Substitutions in a minibinder against Fumarase D

The target was Fumarase D from Erwinia billingiae.

Target sequence: MYLDEEKSRVIACEIGYAVLMLLKKGEPVSQENISFLLENKRTEVDDVLHKLLLKGTAQLIRNGFED

Starting binder sequence: PDVPEKDMTGDEKKALKEHRRNMRLFRRQFRAQKAAKAKGKPVPAEKRISFRDLFRRGFFEVLLKEKDPKKRAEILDAIKAQ

Structure prediction before any mutation:
Amino acid sequence: MYLDEEKSRVIACEIGYAVLMLLKKGEPVSQENISFLLENKRTEVDDVLHKLLLKGTAQLIRNGFED
Amino acid sequence: PDVPEKDMTGDEKKALKEHRRNMRLFRRQFRAQKAAKAKGKPVPAEKRISFRDLFRRGFFEVLLKEKDPKKRAEILDAIKAQ
Repeated sequence: MYLDEEKSRVIACEIGYAVLMLLKKGEPVSQENISFLLENKRTEVDDVLHKLLLKGTAQLIRNGFED
Repeated sequence: PDVPEKDMTGDEKKALKEHRRNMRLFRRQFRAQKAAKAKGKPVPAEKRISFRDLFRRGFFEVLLKEKDPKKRAEILDAIKAQ
């Protein structure tokens, strides 16, 4: 799938909101918790491209962190 | 819709320029992650995305949608504290 500027901004925004949700709930900000929130949101979104972006983002977080 | 650049502070405009560069890098990193996964290989070190990078980039996108200048300043401070 081609990733343009608009799609990458959607991905970054979803990560930002997931982090805010975890901080608000007092839950650990972790790869697993962010990935879980993104996977859960993927089931609620109707747009096929948005679903694919959320899935790819969750995979990025599980696989791509430096630590 | 994004907050217009004319409504941003000087600090926010400076951070926006850096954010645009970081988002170009983010797209390259995202593609590298998908390619490595498809080949069953680890991601090269220079293409890995740190948690700090995700935090900063994600919060900046939230900043761009925040209409309240006081809340934007708080978000920018949180990004800088990382």

All structures and outcomes below were predicted by computation, and none was measured experimentally.

Compared with the starting design, the first incumbent, the candidate carrying E61->D showed a loss of predicted affinity. E61, on binder helix 2, had formed a salt bridge with target R9 and lain against A12 and C13. Aspartate kept the charge but was one methylene shorter, perhaps too short to pair well with R9. The candidate could not be placed reliably on the target, so this remained an inference.

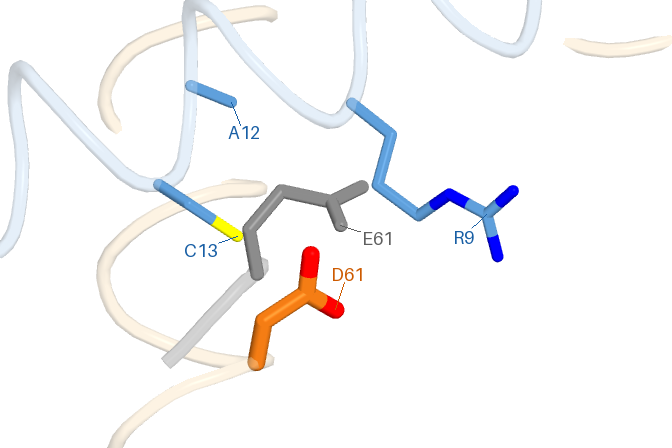
E61->D, with the old side chain in gray, the new one in orange and target R9, A12 and C13 in blue. The close-ups each come from a single predicted structure, whose polar contacts are dashed; the text goes by what most predictions agree on, which may be fewer bonds.

The double substitution Q33->E/F51->Y was predicted to destabilize binding. Binder Q33 had rested on target L60, and binder F51 on target I34 and F65. A new charge and a new hydroxyl could each have been costly beside those nonpolar residues, but no dependable binding geometry emerged and the two effects could not be separated.

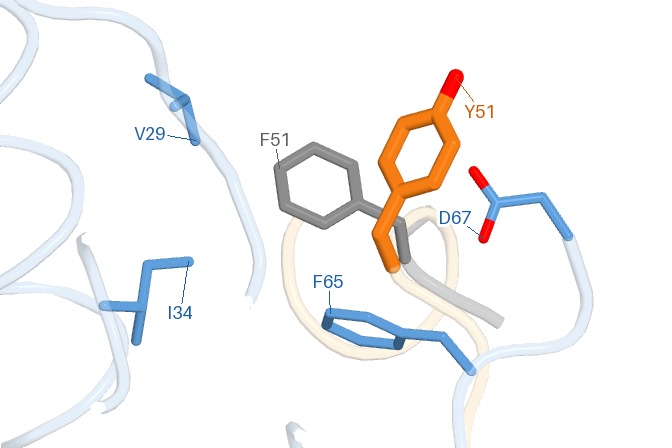
F51->Y, with the variant laid onto the earlier design's pose, beside target V29, I34, F65 and D67.

Introducing F59->L greatly raised predicted binding. On helix 2, leucine met the same target residues as phenylalanine had, V19 and L20. Elsewhere, binder Q33 gained target F65 and binder F51 gained target I61, while binder F26 lost target L60. The smaller, branched side chain may have fitted this aliphatic patch better and let the rest of the binder settle. This candidate became the incumbent.

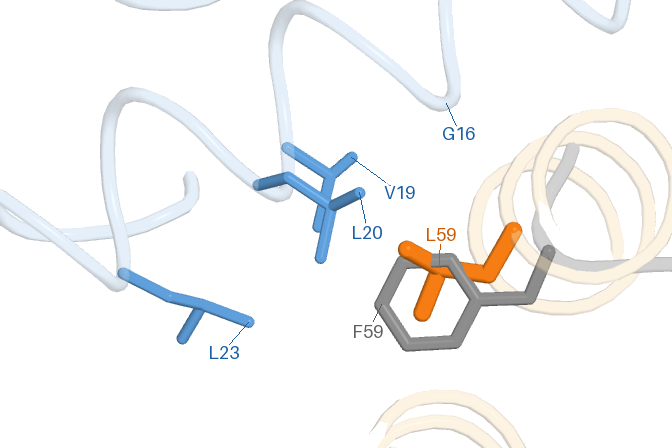
F59->L beside target G16, V19, L20 and L23.

Carrying V62->Y, the modelled complex appeared far less stable than the incumbent. V62, on binder helix 2, had sat against target G16, Y17 and L20, and tyrosine kept the last two but lost G16. A glycine leaves a shallow hollow on a helix surface, which probably accommodated valine more readily than a large aromatic ring.

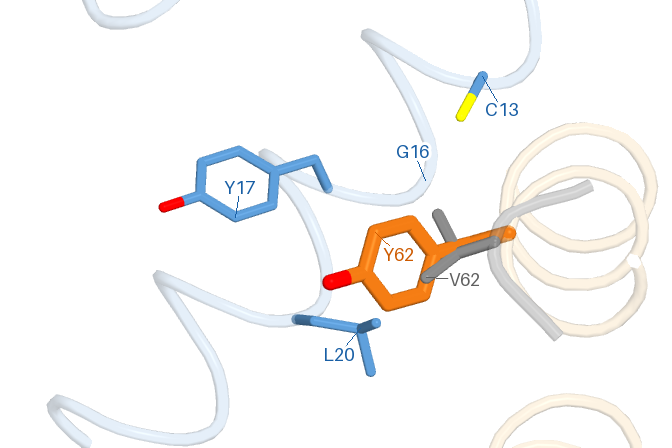
V62->Y beside target C13, G16, Y17 and L20.

Relative to the incumbent, the binder with L59->A lost predicted affinity. Alanine still touched target L20 but no longer reached V19. Neighbours on helix 2 also rearranged: F51 exchanged target I61 for S30 and I34, and binder F55 exchanged target V29 and I34 for L23. With both phenylalanine and alanine ranking below leucine, position 59 seemed to suit a hydrophobic side chain of intermediate size.

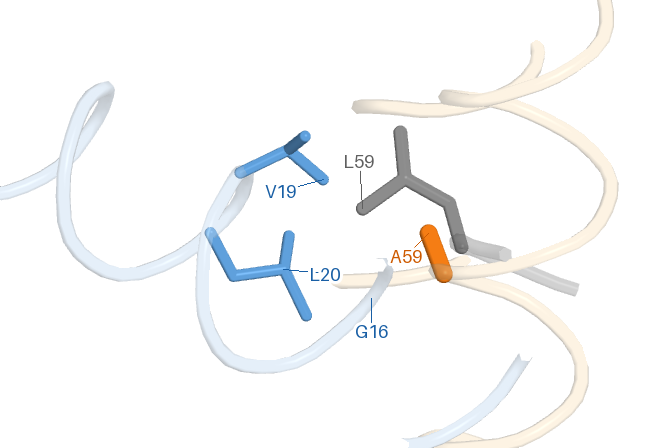
L59->A beside target G16, V19 and L20.

For F26->L/Q33->L, both on helix 1, the computed effect on binding was destabilizing. Binder F26 had pressed against target S8 and I11, whereas leucine only grazed these and target L3 and L60. At binder position 33, leucine retained target L60 but lost G64 and F65, and its side chain could not replace glutamine's hydrogen bond to the G64 backbone. Either the looser packing or the missing bond could have been responsible.

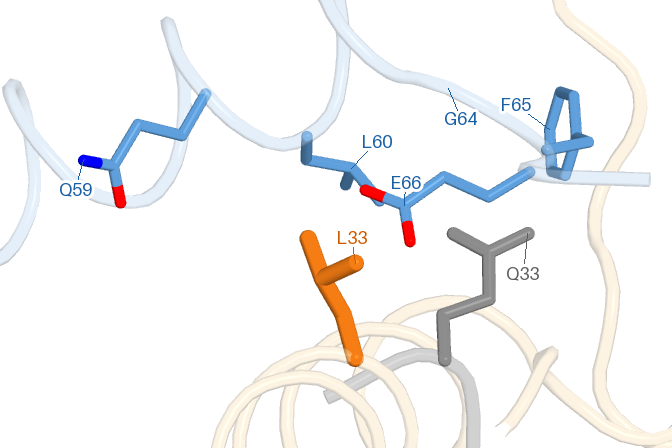
Q33->L beside target Q59, L60, G64, F65 and E66.

Introducing Q29->H raised predicted binding. Q29, on binder helix 1, had made no lasting contact with the target, but histidine lay against target F65, plausibly because its flat ring suited an aromatic partner. Binder F26 also regained target L60, while binder Q33 gave up target F65. The substitution joined F59->L in the new incumbent.

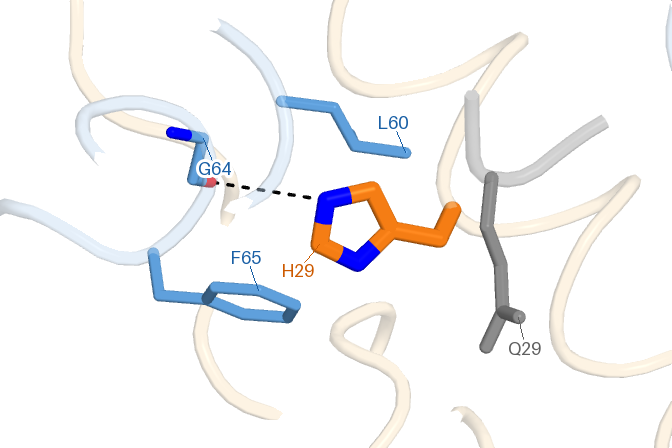
Q29->H beside target L60, G64 and F65.

With F30->L, the predicted complex appeared much less stable than the incumbent. F30, on binder helix 1, had contacted M1 and L3 at the target's N terminus. The candidate docked differently, with the leucine against target L49 instead. The ring may have helped hold the earlier arrangement in this sequence context.

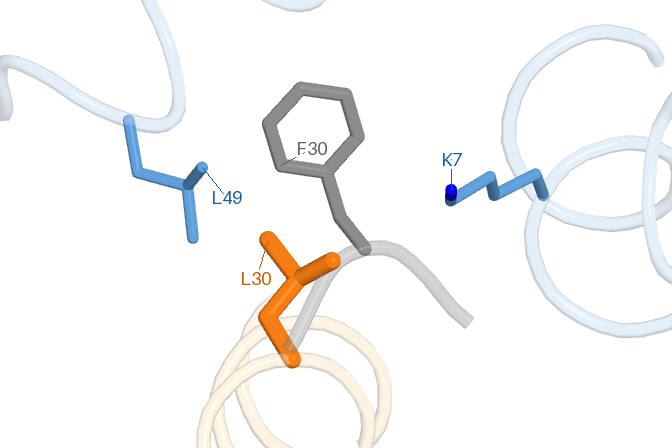
F30->L, with the old binder laid onto the new pose, beside target K7 and L49.

Against the incumbent, the candidate carrying L54->E showed a large loss of predicted affinity. L54, on binder helix 2, had nestled among target I15, I61 and F65. No trustworthy placement was found for the glutamate variant. Burying a carboxylate among these nonpolar side chains would probably have stripped it of water without supplying a compensating partner.

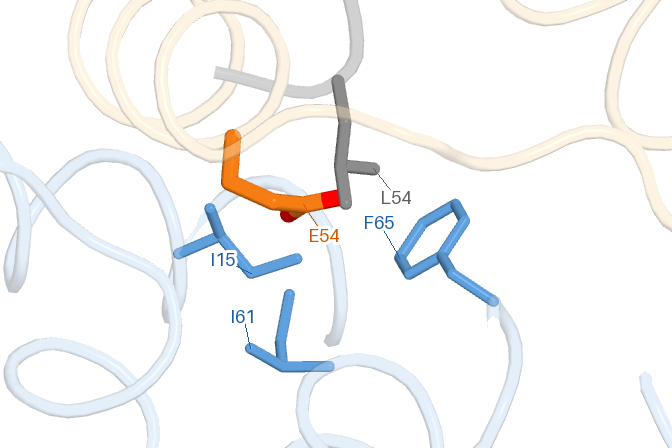
L54->E, with the variant laid onto the earlier design's pose, beside target I15, I61 and F65.

The pair P42->K/V62->F was computed to be strongly destabilizing for binding. In a binder loop, P42 had leaned on target D67, while lysine only brushed E66. Phenylalanine at binder position 62 kept target Y17 and L20 but lost C13 and G16. The binder shifted, parting its F26 from target L60 and its F51 from target F65. The resemblance to V62->Y suggested that aromatic bulk fitted poorly here, although the loop substitution might also have contributed.

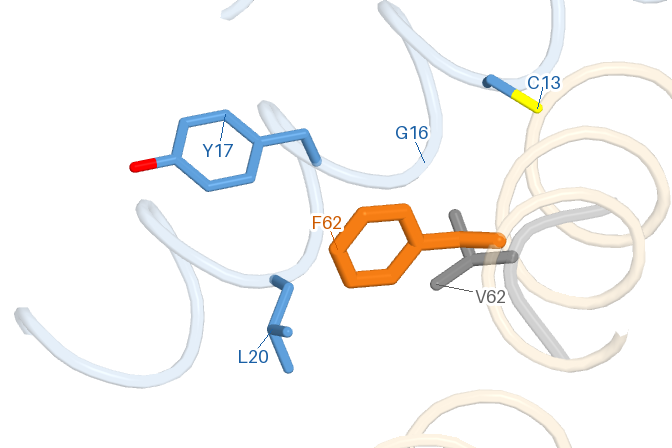
V62->F beside target C13, G16, Y17 and L20.

Introducing F30->V lowered predicted binding. As with leucine, the binder adopted another orientation, and this helix 1 position left target M1 and L3 for L49. Neither aliphatic residue preserved the incumbent's arrangement on its own. The contacts did not explain why valine cost less than leucine.

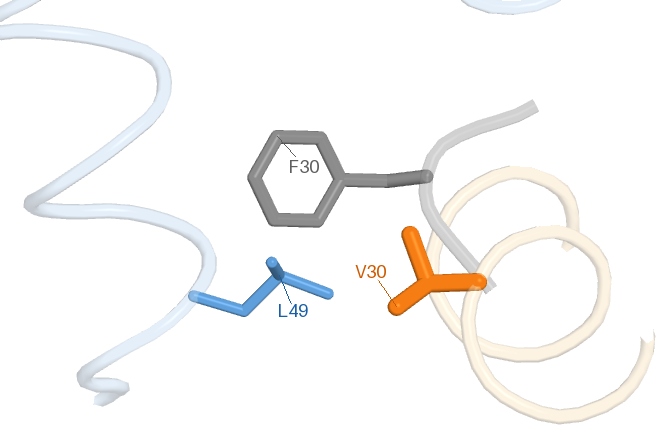
F30->V, with the old binder laid onto the new pose, beside target L49.

Carrying F55->I, the modelled complex appeared about as stable as the incumbent. F55, on binder helix 2, had spanned target I15, V19, V29 and I34, of which isoleucine retained only V19. However, binder H29 picked up target L60, and binder F51 picked up target S30 and I34, which may have offset the loss. The incumbent kept F55.

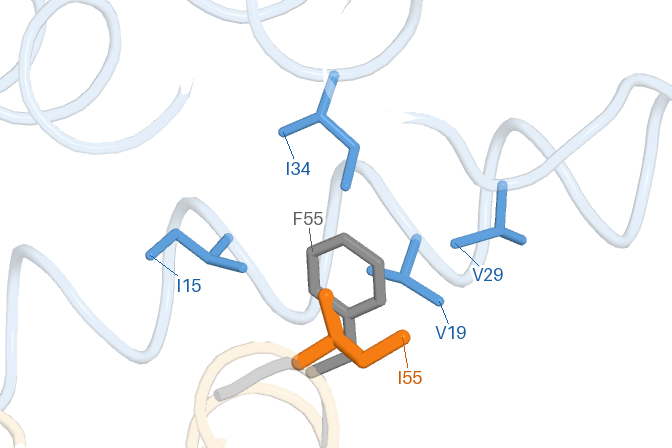
F55->I beside target I15, V19, V29 and I34.

In comparison to the incumbent, the binder carrying F26->M/Q82->G showed a steep drop in predicted affinity. F26, on helix 1, had bridged target L3 and L60, whereas methionine found no consistent partner. The binder's C-terminal Q82 had only skimmed target V19, L23 and V29, and glycine lay just as loosely near Q31 and F65 in a changed binding mode. Loss of the ring was a plausible cause, but neither substitution was examined alone.

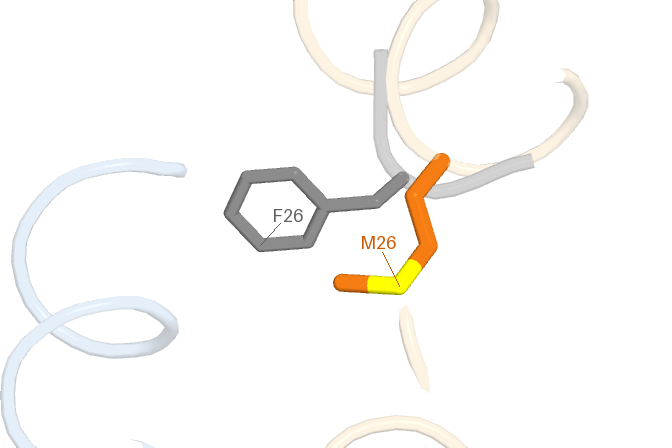
F26->M, with the old binder laid onto the new pose.

For F30->L/R57->A, the predicted effect on binding was stabilizing. Binder position 30 moved from target M1 and L3 to S8 and L60. On helix 2, R57 had hydrogen-bonded to target S8 and covered A12, while alanine made only slight contact with A12. Binder M23 now lay against target S8, R9 and A12, although binder E61 lost target A12 and binder V62 lost target C13.

F30->L alone had fared very poorly on this same incumbent, so R57->A made the difference when leucine was present. Removing the long arginine may have cleared room for helix 1 to approach target S8 and A12, though R57->A was never examined by itself. Both substitutions were carried into the new incumbent.

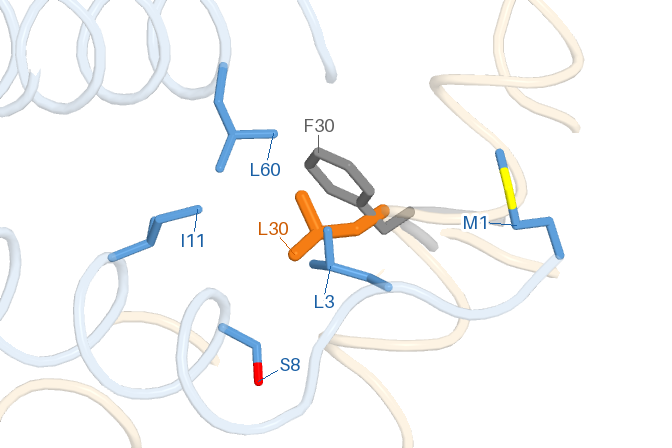
F30->L beside target M1, L3, S8, I11 and L60.

Introducing L59->I left predicted binding essentially intact. Isoleucine contacted target V19 and L20 just as leucine had, although I75 on binder helix 3 lost target L20. The result fitted a preference for a medium aliphatic residue at position 59, with the branch point mattering little. L59 was retained.

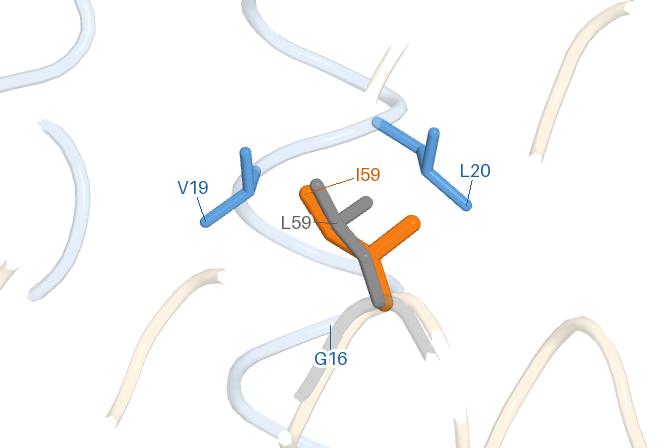
L59->I beside target G16, V19 and L20.

With V43->S/A57->D, the computed complex appeared far less stable than the incumbent. Binder loop residue V43 had only grazed target G64, and serine made no persistent contact. Aspartate at position 57, like alanine, scarcely reached target A12. Binder L30 lost target S8, and binder K65 moved away from the similarly charged target R9. These small changes did not readily explain so large a loss. A carboxylate near the helix 1 packing may have been unfavorable, but its effect was not isolated.

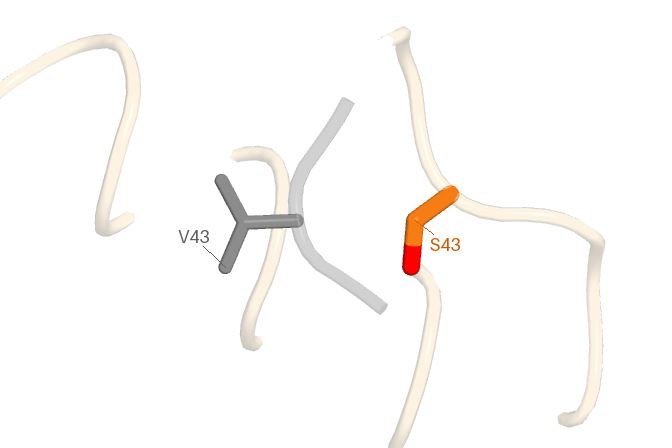
V43->S, with the old binder laid onto the new pose.

Compared with the incumbent, the candidate carrying E61->A showed a large loss of predicted affinity. Alanine sat against target A12 and C13 but lost both the packing and the salt bridge with R9. Together with the earlier aspartate result, this suggested that binder position 61 needed glutamate's reach as well as its negative charge.

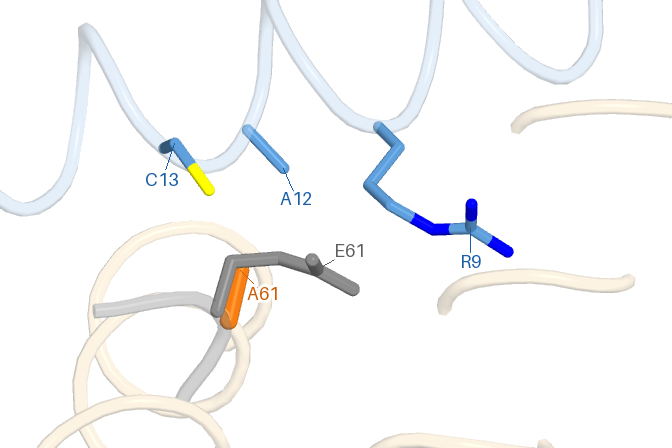
E61->A beside target R9, A12 and C13.

The best design overall carried Q29->H/F30->L/R57->A/F59->L. Its interface was modelled with confidence, and its predicted binding was far better than that of the start.

Final binder sequence: PDVPEKDMTGDEKKALKEHRRNMRLFRRHLRAQKAAKAKGKPVPAEKRISFRDLFRAGLFEVLLKEKDPKKRAEILDAIKAQ

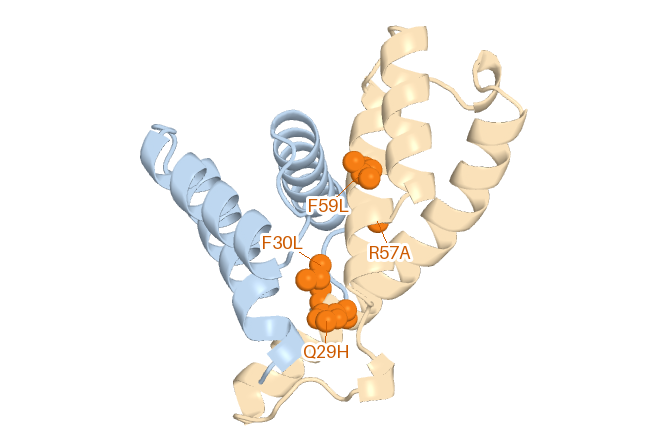
The whole final complex, with the target in pale blue, the binder in pale orange and the side chains that differ from the start as orange spheres.

Against this target, the predictions favored a largely hydrophobic face on binder helix 2, with a salt bridge from E61 to target R9 at its edge. They favored nonpolar F51 and L54 against the patch formed by target I15, I61 and F65, leucine or isoleucine at 59 against target V19 and L20, and compact valine at 62 over target G16. Position 55 accepted phenylalanine or isoleucine. On helix 1, they favored histidine at 29 against target F65, with M23, F26 and L30 covering the surface around target S8, although leucine at 30 helped only alongside alanine at 57. The changes to avoid were a shorter or uncharged residue at 61, an aromatic ring at 62, a negative charge at 54, and either phenylalanine or alanine at 59. Replacing F26, Q33 or F51, or placing aspartate at 57, also looked unfavorable, though that evidence came only from paired substitutions.